Engineer: The target is an Rgg/GadR/MutR family transcriptional regulator from Lactococcus.

Target sequence: MIYKKYGEVFKKLRLQHHLLLSDFERVGLSKSTLSYFENGKSMISLDKLDLALQEMHTTFRSYMLMINNDEEDYWLSQFKEIEKAYFSNNQKNLQDIYMKNVKYDMEENQVIALSAKACYTKLSTDKIKYIENKLKSYQVWHSYEMYILVNTLEE

Starting nanobody, numbered sequentially along the chain: EVQLQESGGGLVQAGGSLRLSCAASGRTSGIDDTGWFRQAPGKEREFVAEIESSDDSTYYADSVKGRFTISRDNAKNTVYLQMNSLKPEDTAVYYCAATIVGPDLIRYWGQGTQVTVSS

Backbone model:
């Protein structure tokens, strides 16, 4: 049984990077093989998939997050909104981001909420330590943008 | 290990006032903030207000700002929500929540108290 989401997400990533099917021949994926994968007709080997994702500067972790849900897109959009609001001095938007997220018990929402709050008020030492530790953990598994945001919040 | 007990809910006419109480027991010395949330029938739970234990800083949702006041009595380990100029839209179950921040963030919830505002 073929889980079509693997190919669908790969195609989205390839098109976002403006790459042709033929651009992956250098990692050993023929145009037809990759087309069958993207259309949910067959799977490709893990080693070929890993090499292909590297061509797009995409980690396997990021790819799997996209496959499982929109959680990475939500995370990225929230931190991009925090960054935009911080550099535009939009305190109202930072407060709105806090309130949207603080109502959920999930760790990810709490980290987003406190990160927004840190941009417009002074957090307690315990809260600073909490978000610093969690954001550094996410940075190891996520993008360079997360590292920049953490350093901005610390001042 | 923190238990929260809400009280003070009830039925009130529009324009009236109620005062909710959230009494904390157990390991209360580690609480970093205490807040109020509410959930109307068929809606998601929403943030209402919070107070920071460290400096008593307060934050309010726009929908209640100017009408509701959160306060704290450290001697009684109790947080209050003074609700003035109540509207039918304020009808909900009100939940108290206390947050302890350590290596992980842990939140404790009360059982909720019903507030009903009749027109």
């Amino acid at each position: 049984m073929i889980y079509k989401k693997y190919g669908e997400v790969f195609k989205k990533l390839r098109l976002q990077h403006h790459l042709l099917l033929s651009d992956f021949e250098r990692v050993g994926l023929s145009k037809s093989t990759l087309s069958y994968f993207e259309n949910g007709k067959s799977m490709i080997s893990l080693d070929k998939l890993d090499l292909a994702l590297q061509e797009m500067h995409t980690t396997f972790r990021s790819y799997m997050l996209m496959i499982n849900n929109d959680e990475e897109d939500y995370w990225l959009s929230q931190f991009k909104e925090i960054e935009k609001a911080y550099f535009s001095n939009n305190q109202k938007n930072l407060q709105d981001i806090y309130m949207k997220n603080v109502k959920y018990d999930m760790e990810e929402n709490q980290v987003i909420a406190l990160s927004a709050k840190a941009c417009y008020t002074k957090l307690s030492t315990d809260k600073i330590k909490y978000i610093e530790n969690k954001l550094k953990s996410y940075q190891v598994w996520h993008s360079y943008e997360m590292y920049i945001l953490v350093n901005t919040l610390e001042e | 290990e923190v238990q929260l007990q809400e009280s003070g809910g009830g039925l009130v006419q529009a324009g009236g006032s109620l005062r909710l109480s959230c009494a904390a027991s157990g390991r209360t010395s580690g609480i970093d903030d205490t807040g109020w949330f509410r959930q109307a029938p068929g809606k998601e739970r929403e943030f209402v207000a919070e107070i920071e234990s460290s400096d008593d800083s307060t934050y309010y949702a726009d929908s209640v700002k100017g009408r509701f006041t959160i306060s704290r009595d450290n001697a009684k380990n109790t947080v209050y929500l003074q609700m003035n100029s109540l509207k039918p839209e304020d009808t909900a179950v009100y939940y108290c929540a206390a947050t302890i921040v350590g290596p992980d963030l842990i939140r404790y919830w009360g059982q909720g108290t019903q507030v009903t505002v009749s027109s």

Analyst: Every structure and outcome discussed here is a computed prediction, and none is an experimental measurement.

Engineer: The first variant is I106T, in the binder's CDR3. The isoleucine has no consistent contact with the target.

Analyst: It is predicted to be neutral, so the starting design remains the current lead. Threonine makes no lasting contact either, which may explain the tolerance. Elsewhere, the backbone of binder R45 gains a hydrogen bond to target K103.

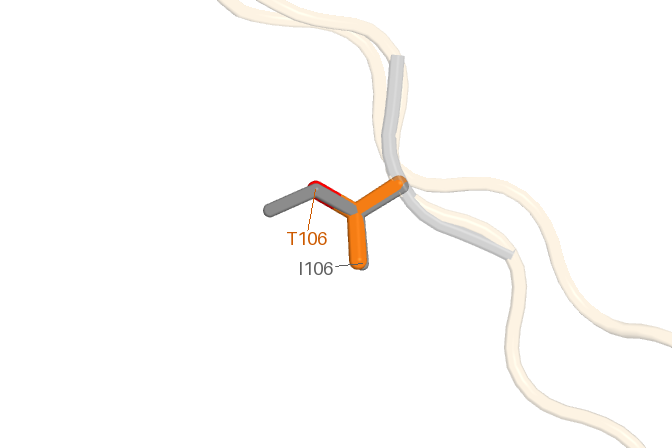
I106T, with the old side chain gray and the new one orange; target residues, blue in the close-ups, are too distant to appear here. These views use one predicted model apiece and draw its polar contacts as dashes; the description keeps to bonds found in a majority of the models.

Engineer: What about D104L? This CDR3 aspartate forms a salt bridge with target K134, but also sits near the negative charge of target E107.

Analyst: Predicted affinity decreases. Leucine only grazes target Y130 and K134. Losing the salt bridge probably costs more than relieving the repulsion returns, so the aspartate stays.

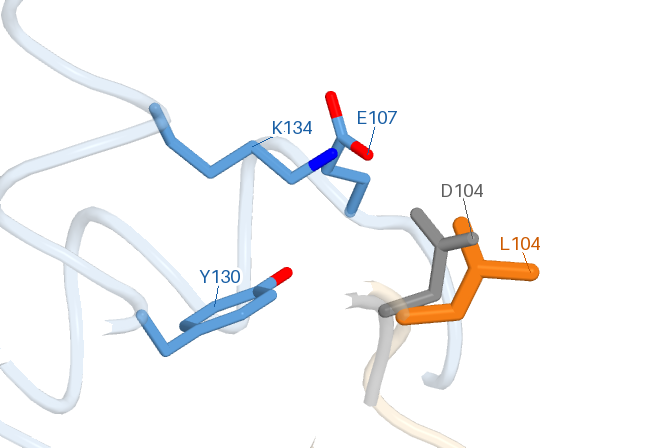
D104L, with target E107, Y130 and K134.

Engineer: Binder V101, also in CDR3, rests against target D126, K127 and Y130. How does V101W fare?

Analyst: It scores below the current lead and is dropped. Tryptophan keeps target K127 and Y130 and reaches Q110 and L114, but leaves D126, while binder E50 stops packing against target Y98. The large ring may shift the surrounding fit, so reaching new residues need not help.

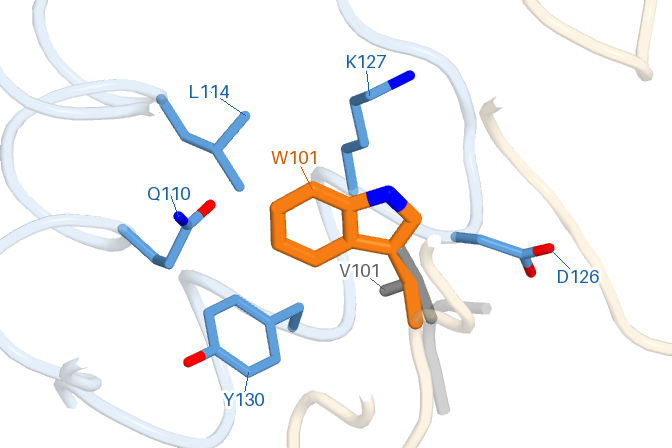
V101W, with target Q110, L114, D126, K127 and Y130.

Engineer: Next is R107Q in CDR3. The arginine forms a salt bridge with target D105 and hydrogen bonds to target Q110 and the backbone of target V102.

Analyst: That is predicted to impair binding. Of those interactions, glutamine retains only the bond to Q110. It is shorter and uncharged, and the backbone hydrogen bond that appears between binder R45 and target K103 apparently cannot make up the loss.

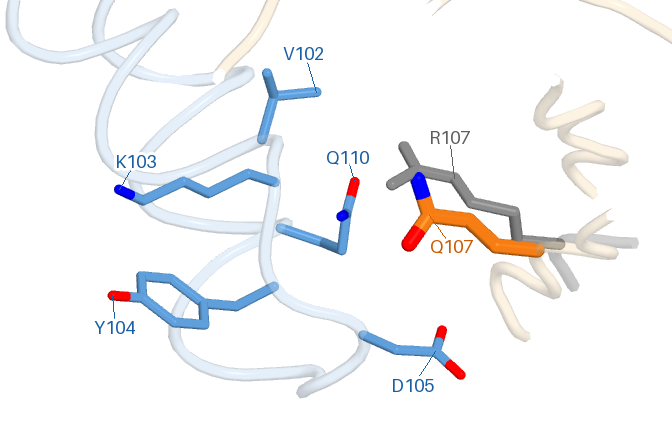
R107Q, with target V102, D105 and Q110 among the surrounding residues.

Engineer: And S53F, in CDR2? The serine has no persistent partner on the target.

Analyst: Predicted affinity is higher, and this variant becomes the current lead. Phenylalanine has no persistent partner either, so the contacts do not explain the gain. An effect on the loop's shape is possible, but that is conjecture.

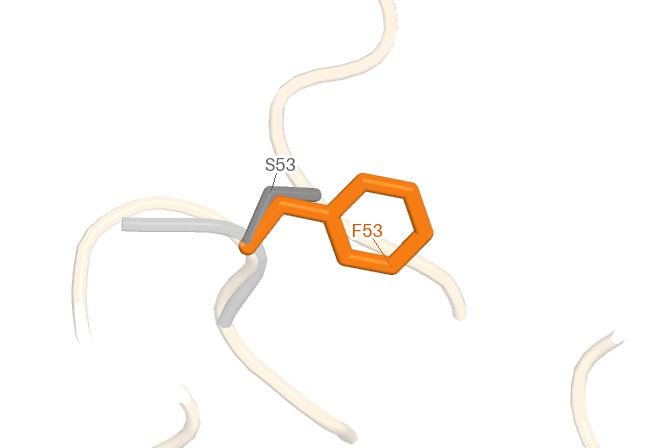
S53F, with no target residue near enough to be drawn.

Engineer: With S53F carried forward, what does L105I do? This CDR3 leucine lies against target Q110 and Y130.

Analyst: Predicted affinity is essentially unchanged, and the leucine stays. Isoleucine covers the same residues, suggesting that this patch accepts either branching pattern in a hydrophobic side chain of that size.

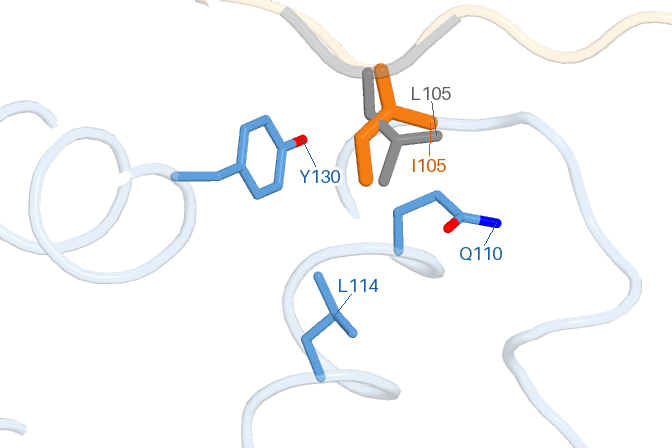
L105I, with target Q110, L114 and Y130.

Engineer: In CDR2, binder E52 makes salt bridges with target K117 and K127. What happens with E52G?

Analyst: It is predicted to be strongly deleterious. Glycine holds no stable contact, and binder D32 also loses its proximity to the like charge of target D126. Removing the whole side chain probably leaves the lysines short of a polar neighbour, and glycine may also loosen the backbone. This variant cannot separate those effects from the loss of charge.

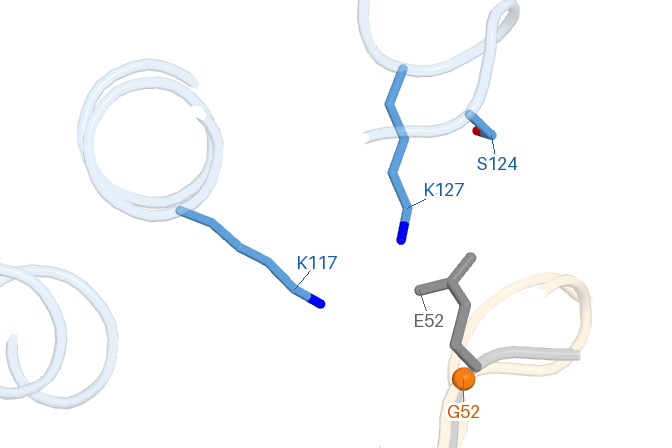
E52G, with target K117, S124 and K127.

Engineer: R107V replaces the binder arginine that engages target D105, Q110 and the V102 backbone. How does it compare?

Analyst: It scores far below the current lead. Valine merely brushes target D105 and Q110. A short, nonpolar side chain can supply neither the salt bridge nor the hydrogen bonds, which likely accounts for the drop.

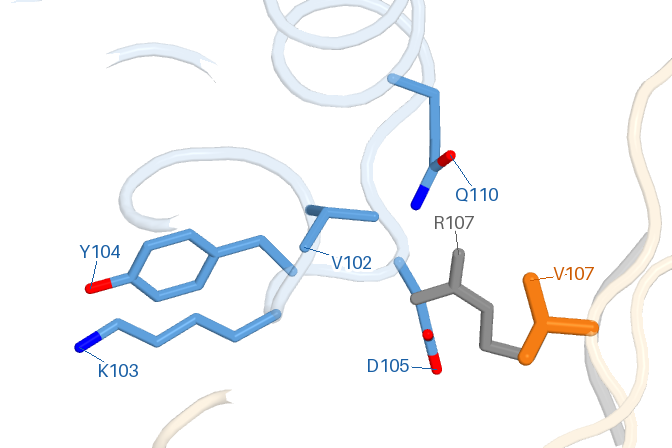
R107V, with target V102, K103, Y104, D105 and Q110.

Engineer: Now D104L comes on the S53F background. The binder aspartate still pairs with target K134 and lies near target E107.

Analyst: Predicted affinity is again lower. Leucine makes only glancing contact with target Y130, although binder R107 gains packing against target D105. The same result on both backgrounds supports the inference that the bridge to K134 is worth keeping.

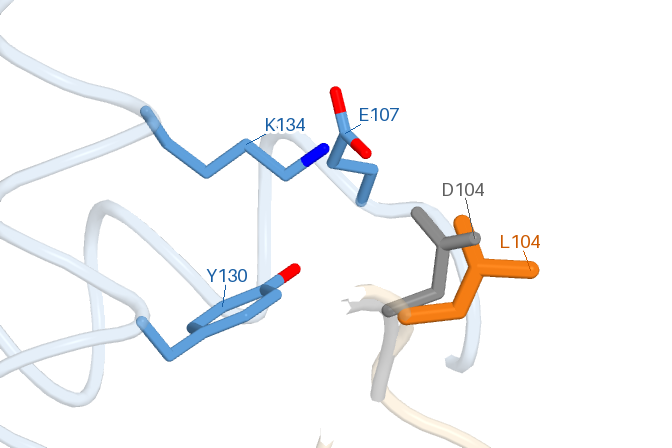
D104L, shown with target E107, Y130 and K134.

Engineer: What about Y59R in CDR2? The tyrosine leans against target K117.

Analyst: It scores about level with the current lead and is not kept. Arginine still packs against target K117, now placing one positive charge beside another. Its long side chain may preserve enough of the packing for the repulsion to be tolerated.

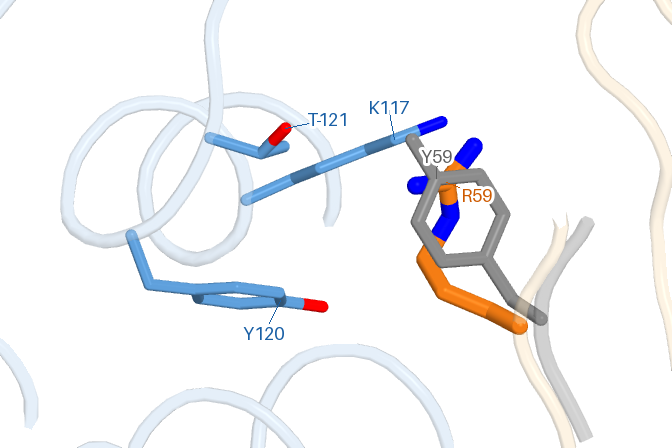
Y59R, with target K117, Y120 and T121.

Engineer: R107T puts threonine in place of the binder arginine, with its salt bridge to target D105 and hydrogen bonds to target V102 and Q110. What follows?

Analyst: Predicted affinity decreases sharply. Threonine hardly reaches target D105 or Q110, and a new hydrogen bond from binder Y59 to target T121 does not rescue it. Threonine is polar yet fares like valine, whereas the longer glutamine costs less on the starting background. Reach therefore seems to matter alongside charge.

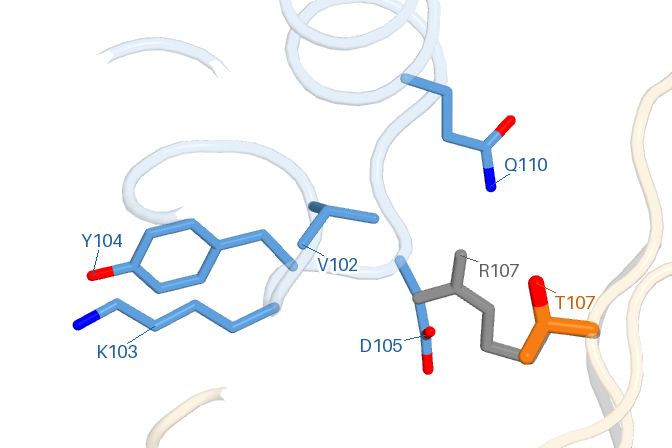
R107T, with target V102, D105 and Q110 among the nearby residues.

Engineer: The binder's own G102, in CDR3, just skims target Y130. How does G102F do?

Analyst: It is predicted to impair binding. Phenylalanine finds only a marginal contact with target K129, and binder D104 no longer sits near target E107. The loop may depend on glycine's small size or backbone freedom, and the ring gains little in exchange.

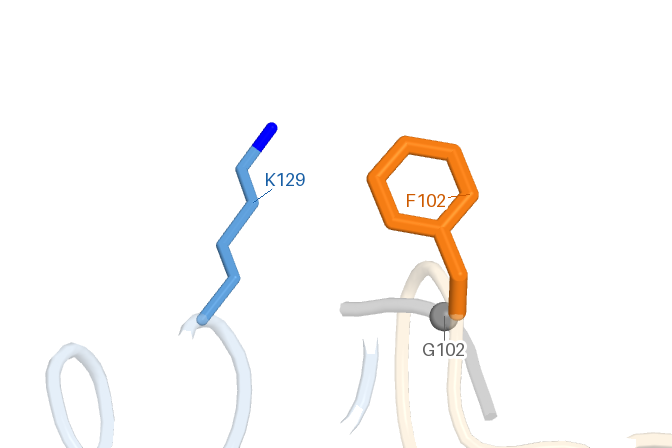
G102F, with target K129.

Engineer: And S54T? This CDR2 serine lightly contacts target S124.

Analyst: The substitution is predicted to be neutral, so the serine stays. Threonine makes the same faint contact, and its extra methyl group seems to have little to interact with.

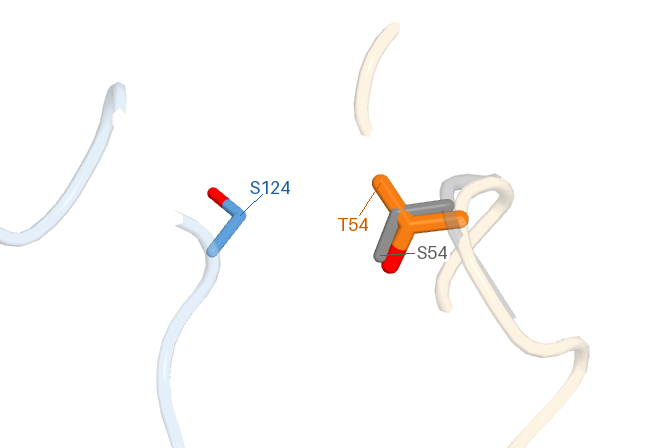
S54T, with target S124.

Engineer: In CDR1, binder D32 sits close to another negative residue, target D126. What does D32P do?

Analyst: It is predicted to be deleterious. Proline removes the like-charge pairing but establishes no contact of its own. It also restricts the backbone and lacks an amide hydrogen, which may suit this loop poorly. The contacts alone do not account for the loss.

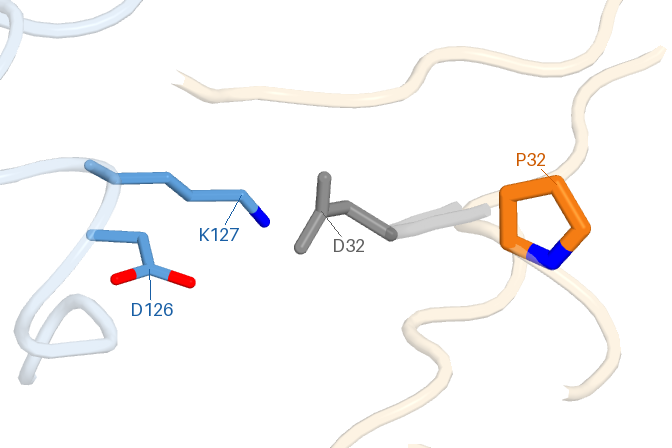
D32P, with target D126 and K127.

Engineer: E52Q changes the binder glutamate that bridges to target K117 and K127. Where does it land?

Analyst: Predicted affinity is about the same, and the current lead stands. Glutamine loses those salt bridges but hydrogen bonds to the backbone of target S124. Binder D32 gains a hydrogen bond to target S124 and a salt bridge with target K127, while binder F47 adds packing against target Y98. These contacts may compensate, which suggests that the penalty for glycine involves more than charge.

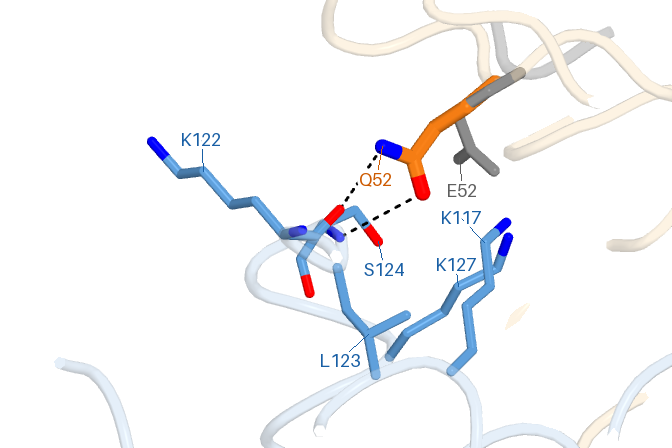
E52Q, with target K117, K122, L123, S124 and K127.

Engineer: What about Y59Q, replacing the binder tyrosine that rests on target K117?

Analyst: It is predicted to improve binding and becomes the current lead. Glutamine lies against target Y98, M99 and Y120 and hydrogen bonds to Y120, while binder R107 gains packing against target D105. Tyrosine and arginine both stay by target K117, so the benefit probably comes from engaging this other patch with a flexible side chain whose amide can bond there.

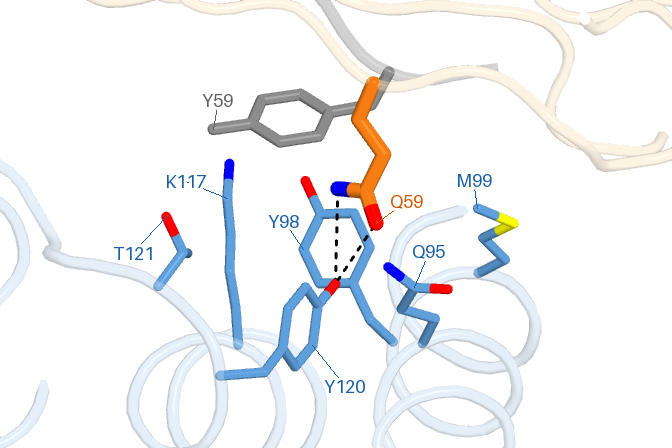
Y59Q, with target Y98, M99, K117 and Y120 among the surrounding residues.

Engineer: Which design comes out best overall?

Analyst: The one carrying S53F+Y59Q. It scores far above the starting nanobody, and its interface is predicted with confidence.

Final sequence: EVQLQESGGGLVQAGGSLRLSCAASGRTSGIDDTGWFRQAPGKEREFVAEIEFSDDSTQYADSVKGRFTISRDNAKNTVYLQMNSLKPEDTAVYYCAATIVGPDLIRYWGQGTQVTVSS

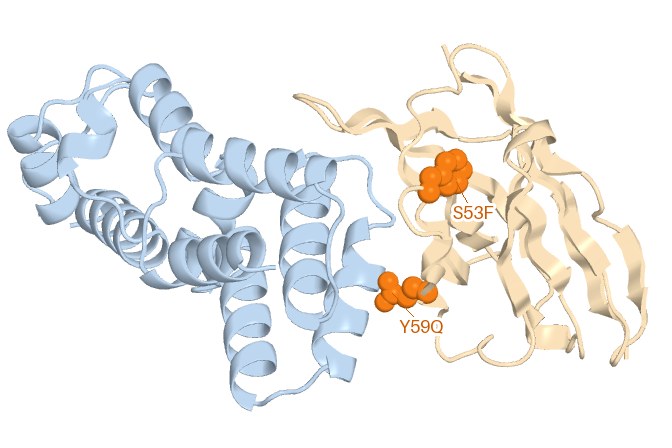
The final complex, with the target pale blue, the binder pale orange and the side chains of S53F+Y59Q as orange spheres.

Engineer: What does this target want from a binder?

Analyst: In CDR3, the predictions favor a long, positive side chain at binder position 107, where arginine reaches target D105 and the V102 backbone. They also favor aspartate at binder 104 facing target K134, and modest hydrophobic side chains against target Y130: valine at binder 101, and leucine or isoleucine at 105.

In CDR2, they favor a polar side chain with some reach at binder 52, either glutamate for target K117 and K127 or glutamine for the target S124 backbone. Glutamine is preferred at binder 59, where it meets target Y98, M99 and Y120. Phenylalanine is preferred at binder 53, for reasons the contacts leave open.

The modelled interface also includes positions that no variant tests. The binder's framework aromatics F37, F47 and W109 cover target Y98, M99, V102, K103 and D105. Acidic binder residues D33, E44, E50 and D62 pair with target K127, K103, K117 and K92, respectively.

Engineer: And what should a binder avoid?

Analyst: The predictions most strongly disfavor valine or threonine at binder 107 and glycine at 52. They also disfavor glutamine at 107, leucine at 104, tryptophan at 101, phenylalanine at 102 and proline at 32. In these variants, neither added bulk in CDR3 nor removal of a like-charge pairing is enough to raise predicted affinity.